Shaping a nanobody against an archaeal RNA-binding protein

The target is an RNA-binding protein from Archaea, or possibly one domain of it.

Target sequence: MLRQAKDKSTPVTIRIGKEGITDSVVSELSDQLSKRDIVKAKANRGLLNGSTERTQAFESLADATGSRLVHTRGNTAVFWSGRS

Starting nanobody: EVQLVESGGGLVQPGGSLRLSCAASGVTVNDYTVGWFRQAPGKGREFVATHPRRGGKDRTNYADSVKGRFTISRDNAGNSVYLQMNSLRAEDTAVYYCLFVKFPTSGGYPFYKYWGQGTQVTVSS

Structure prediction before any mutation:
Amino acid sequence: MLRQAKDKSTPVTIRIGKEGITDSVVSELSDQLSKRDIVKAKANRGLLNGSTERTQAFESLADATGSRLVHTRGNTAVFWSGRS
Amino acid sequence: EVQLVESGGGLVQPGGSLRLSCAASGVTVNDYTVGWFRQAPGKGREFVATHPRRGGKDRTNYADSVKGRFTISRDNAGNSVYLQMNSLRAEDTAVYYCLFVKFPTSGGYPFYKYWGQGTQVTVSS
């Protein structure tokens, strides 16, 4: 069963800055997901233009880290480790 | 034109081994994060393994169900990705897909994500 995290209490612990989704971002997300089930990331405004492009980028980040994209709002995404 | 062609699937008994290959053309494997996913009948696509773009050691990730049994690797010279599958079990039966992902840089550049066509692995007595 996939548990949908509410984004109101989960702090952003990964920020995707002006250089975009780098190897460091992928590695940091992977590392955080190894330690906890839910991680919230936020991209700088203007980095990922359009809702379709943002969703595709976040889905690809989930694929690259072996995690599931469980929530998006604007430039914010919530990732689940896939563990129960 | 980008093509990812998986091979190496087949029928194998429990406890056996298979090595899957994903040969790429139209892209350079070195530029991509690569991975393997699988899909069993009636189930969603499931993560198996990923290998980072630059071969990062502690960033090679495996699903818990395959750790210690499966090994992802890449061959930049041969432009290919591999999945060595040992100690196979019935629950490993699925179509296996390779994945190539290259993330956008700043400024909203397009990103590239490609899936292979899949190769069937069947583990049965």

The site includes two helical stretches of the target, D23 to D31 and Q56 to T65, and loops around I21 and L47. Numbering is sequential along each chain, with no antibody scheme. Every structure and binding effect here, however believable, is computed rather than measured. Each step mutates the nanobody's parent sequence, the best so far, and is compared with it.

Step 1. What happens with L to V at position 99 and S to L at position 106, both in CDR3? L99 rests against target D63, while S106 grazes target K18, E19 and L47.

Result: A large predicted loss. The complex cannot be modelled reliably, so neither mutation can be singled out.

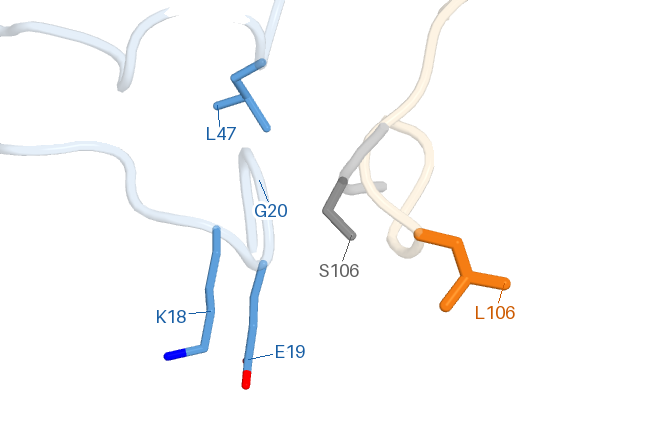
S to L at position 106, overlaid on the parent's pose near target K18, E19 and L47, with the old side chain gray, the new one orange and the target blue. Only one of the repeated predictions is pictured each time, with dashes for its possible hydrogen bonds; the text counts only contacts that most of the models share.

Step 2. How about R to N at position 59, in CDR2? The arginine lies against target S27 and hydrogen-bonds to it.

Result: Predicted binding is about the same, and the parent sequence stays. The shorter asparagine only brushes S27, suggesting that the hydrogen bond contributes little.

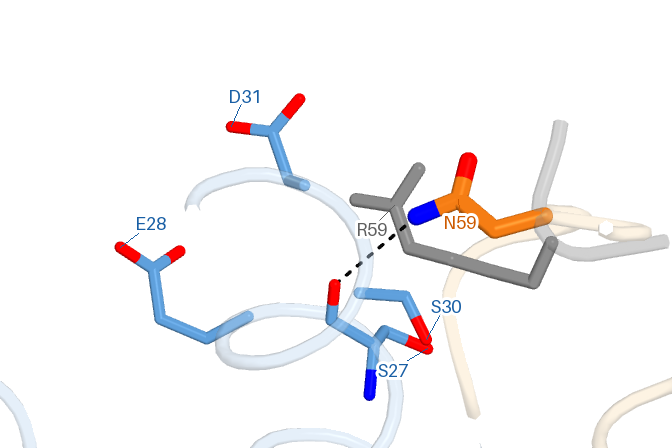
R to N at position 59, with target S27, S30 and D31.

Step 3. What follows from T to I at position 33, in CDR1, and F to N at position 103, in CDR3? T33 touches target A64, and F103 covers a largely nonpolar target patch of I21, V26, S60, L61 and A64.

Result: The variant comes out behind in the prediction, with no dependable pose. A small polar amide would probably cover that patch poorly, though I33 may share the blame.

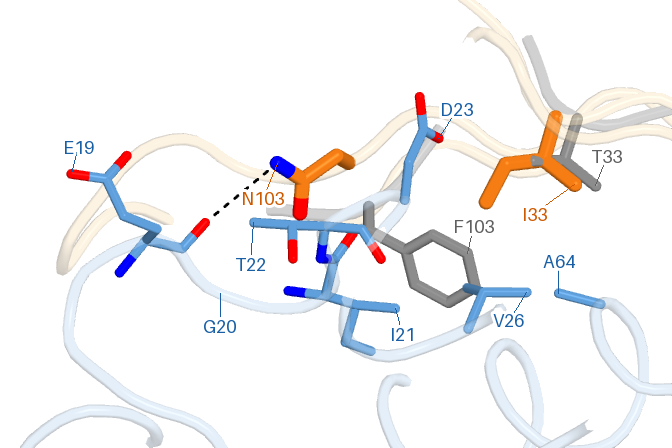
F to N at position 103 and T to I at position 33, with target I21, V26 and A64.

Step 4. And P to L at position 52, in CDR2, with Y to L at position 109, in CDR3? Neither old residue has a lasting hold on the target.

Result: A predicted gain, and both mutations enter the parent sequence. L52 settles against target V26 and S27, while L109 just reaches target E53. New nonpolar contact at 52 is a plausible cause, although the mutations are not separated.

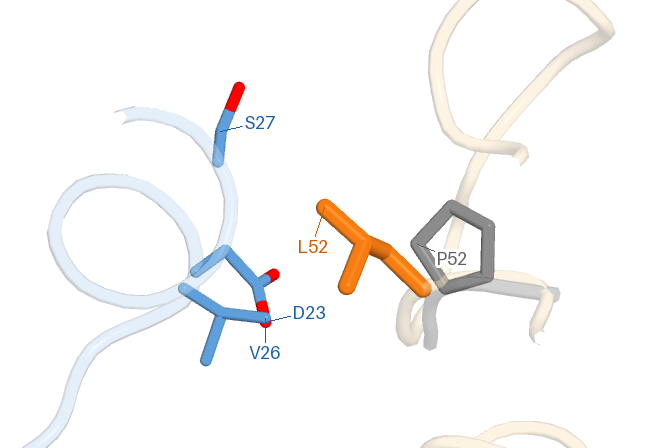
P to L at position 52, with target D23, V26 and S27.

Step 5. What of L to R at position 52 and F to Y at position 103? L52 meets target V26 and S27, and F103 occupies its nonpolar patch.

Result: This is a much poorer predicted binder, and its pose is uncertain. Both mutations bring polar groups to greasy surfaces, where shedding water may be costly.

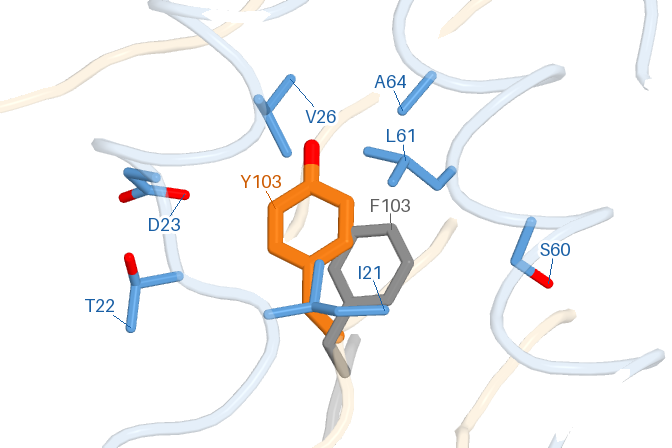
F to Y at position 103, with target I21, V26, L61 and A64.

Step 6. What do T to Y at position 33 and V to T at position 34 do in CDR1? T33 now only skims target D23 and A64, and V34 makes no consistent contact.

Result: The pair comes out ahead in the prediction and is carried forward. Y33 hydrogen-bonds to target D23 and lays its ring against V26 and A64, while T34 stays off the target. Nanobody T50 and L52 gain contact with target T65 and S30, respectively, but the R53 salt bridge to target D23 and the K113 hydrogen bond to target S60 disappear. Tyrosine plausibly suits a spot where nonpolar surface borders an acid, though T34 could help indirectly.

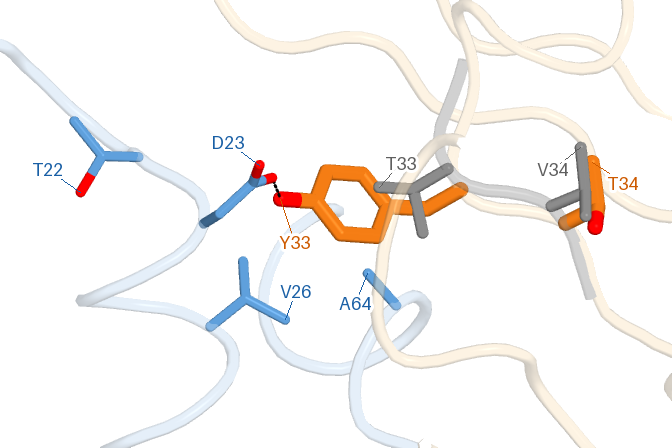
T to Y at position 33 and V to T at position 34, with target D23, V26 and A64.

Step 7. How does the design fare with R to K at position 54, in CDR2, and L to A at position 99? R54 forms a salt bridge with target D23, and L99 leans on target D63.

Result: The predicted loss is large, and no trustworthy pose emerges. Lysine keeps the charge whereas alanine removes most of a side chain, which makes position 99 the likelier, but unproven, cause.

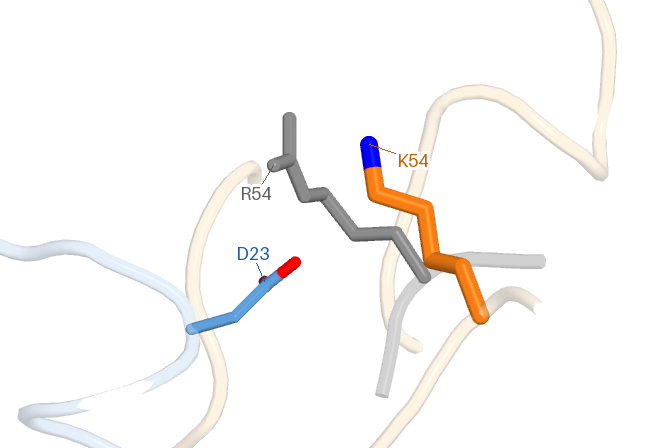
R to K at position 54, overlaid on the parent's pose beside target D23.

Step 8. What about H to K at position 51, in CDR2, and F to W at position 103? H51 grazes target A64, and F103 contacts target I21, S60, L61 and A64.

Result: The variant falls far behind in the prediction. K51 has no stable contact, yet W103 keeps the whole patch and adds target V26. Nanobody R53 regains its salt bridge, while L52 leaves target S30. These contacts do not explain so large a loss.

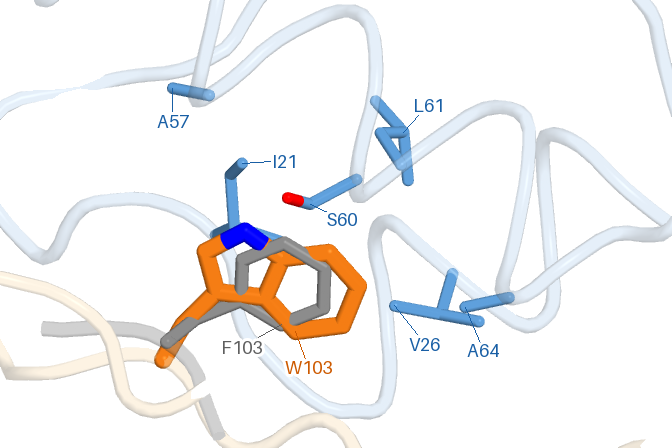
F to W at position 103, with target I21, V26, L61 and A64.

Step 9. What does L to S at position 52 do alone? The leucine now sits against target S30 and T65.

Result: It makes a poorer predicted binder. Serine loses touch with the target, nanobody T50 loses its hydrogen bond to the target A64 backbone, and R53 replaces R54 in the salt bridge to target D23. Leucine's bulk probably both fills space and steadies its neighbours.

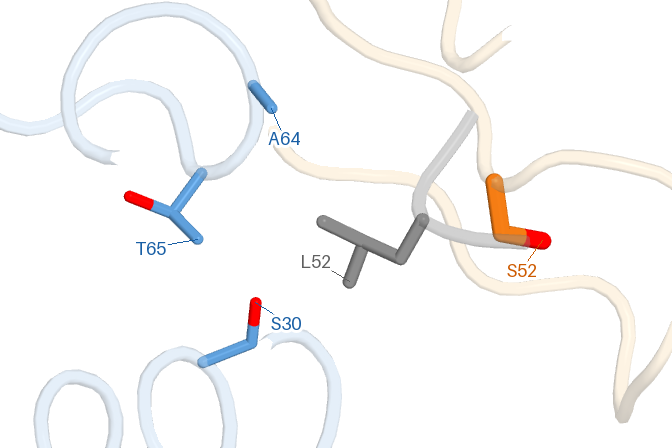
L to S at position 52, with target S30, A64 and T65.

Step 10. What comes of L to I at position 99 and F to P at position 103? L99 adjoins target D63, and F103 spans target I21, S60, L61 and A64.

Result: A large predicted loss. I99 still meets D63, but P103 retains only I21 and S60. Proline likely covers too little of the patch and may distort the loop, although isoleucine's branching could also matter.

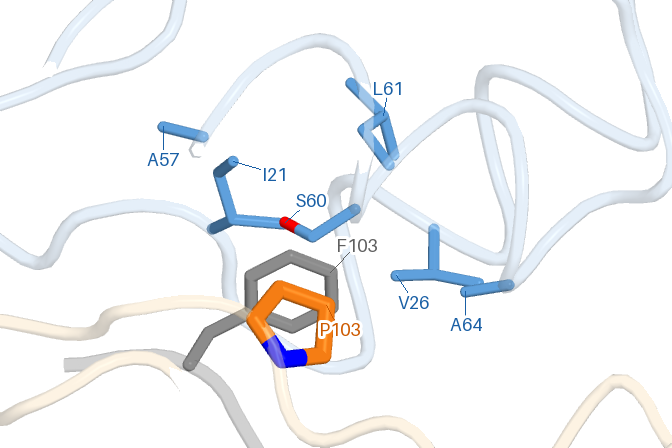
F to P at position 103, with target I21, S60, L61 and A64.

Step 11. How about T to N at position 50, in CDR2, with R to K at position 54? T50 hydrogen-bonds to the target A64 backbone and touches T65, while R54 pairs with target D23.

Result: The prediction is essentially unchanged, so neither is kept. N50 preserves the hydrogen bond, and K54 drops the salt bridge. That bridge appears dispensable, which adds to the suspicion of A99 in step 7.

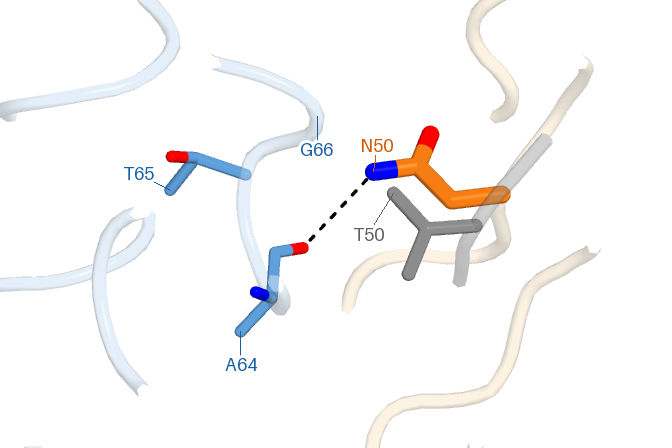
T to N at position 50, with target A64, T65 and G66.

Step 12. What happens in CDR3 with P to V at position 104 and F to V at position 111? P104 brushes target E19 and I21, and F111 lies along target Q56, A57 and S60.

Result: This is a better predicted binder and becomes the parent sequence. V104 has no persistent contact, V111 keeps A57, and nanobody F103 picks up target V26. The loop may settle more comfortably, but the contacts give no clear explanation.

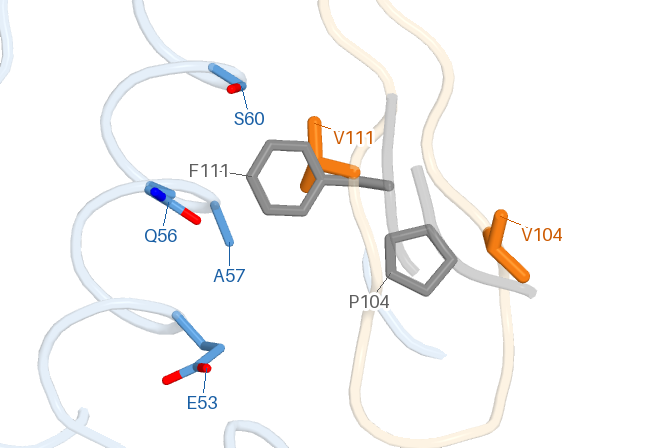
F to V at position 111 and P to V at position 104, with target Q56, A57 and S60.

Step 13. What about P to T at position 110, a CDR3 residue with no regular target contact?

Result: A predicted gain, and the mutation is retained. T110 also stays clear of the target. However, nanobody Y33 adds packing and a backbone hydrogen bond with target D23, and L52 reaches target V26, while F103 gives up target V26 and A64. Removing proline's backbone constraint may let the nanobody seat differently.

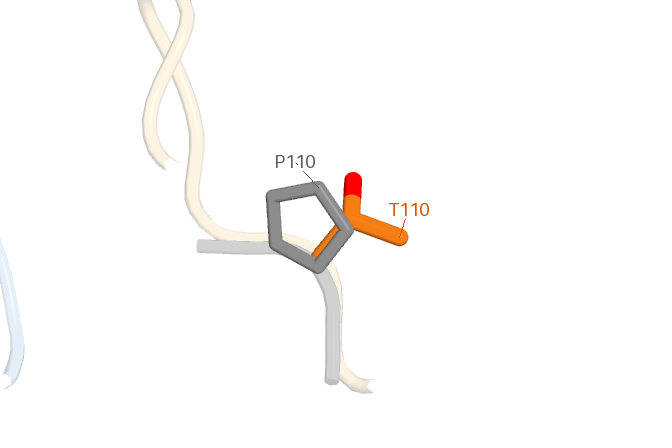
P to T at position 110, with no target residue close enough to draw.

Step 14. And F to L at position 103 with V to G at position 111? F103 contacts target I21, S60 and L61, and V111 meets target Q56 and A57.

Result: The design comes out far behind in the prediction. L103 shifts to target I21, T22 and V26, G111 loses contact, and nanobody Y33 loses part of its hold on target D23. Together, the smaller residues probably weaken CDR3's grip on the helix around target S60.

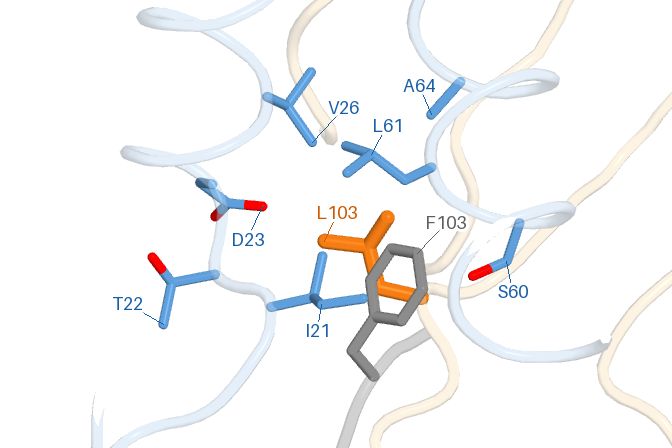
F to L at position 103, with target I21, T22, V26 and L61.

Step 15. What does R to G at position 59 do? The arginine now forms a salt bridge with target D31.

Result: Predicted binding holds level, and the parent sequence stands. Glycine makes no contact, so this bridge, like the hydrogen bond in step 2, seems to add little.

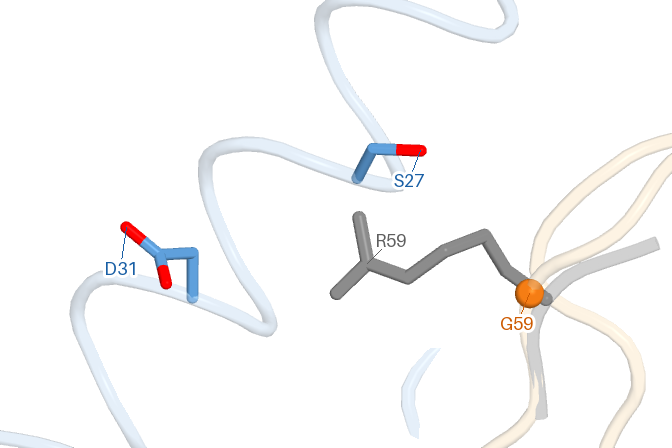
R to G at position 59, with target S27 and D31.

Step 16. What follows from Y to R at position 33? The tyrosine hydrogen-bonds to the side chain and backbone of target D23 and lies against D23, V26 and A64.

Result: There is no clear predicted gain or loss, and tyrosine stays. R33 forms a salt bridge with D23 and still touches V26. Its charge may offset the lost hydrogen bonds and A64 contact.

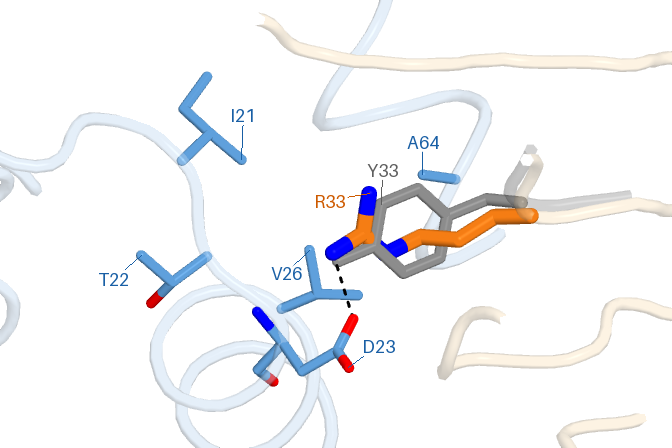
Y to R at position 33, with target D23, V26 and A64.

The best design comes from step 13. It carries Y33, T34, L52, V104, L109, T110 and V111, and is a far better predicted binder than the start, with a confidently modelled interface.

Final nanobody: EVQLVESGGGLVQPGGSLRLSCAASGVTVNDYYTGWFRQAPGKGREFVATHLRRGGKDRTNYADSVKGRFTISRDNAGNSVYLQMNSLRAEDTAVYYCLFVKFVTSGGLTVYKYWGQGTQVTVSS

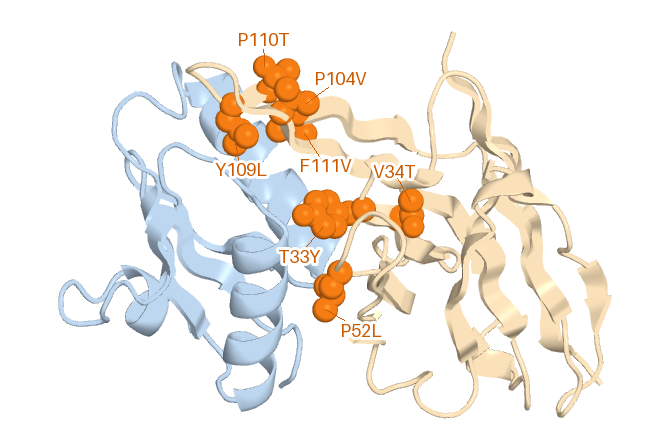
The final complex, with the target pale blue, the nanobody pale orange and side chains that differ from the start as orange spheres.

What does this target want? The predictions favor nonpolar coverage of its helices: F103 over target I21, S60 and L61, and L52 against target V26, S30 and T65. Position 33 suits a long side chain, tyrosine or arginine, that touches target V26 and bonds with D23. Threonine or asparagine at 50 can hydrogen-bond to the target A64 backbone. In the final model, L109 nestles against target G20, I21, L47 and L48, valine suffices at 111, and threonine is favored over proline at 110.

The predictions argue against a small polar residue at 52. They also discourage replacing F103 or L99, which lies against target D63: every such variant falls behind, though each carries a second mutation. The salt bridges from nanobody positions 54 and 59 appear optional.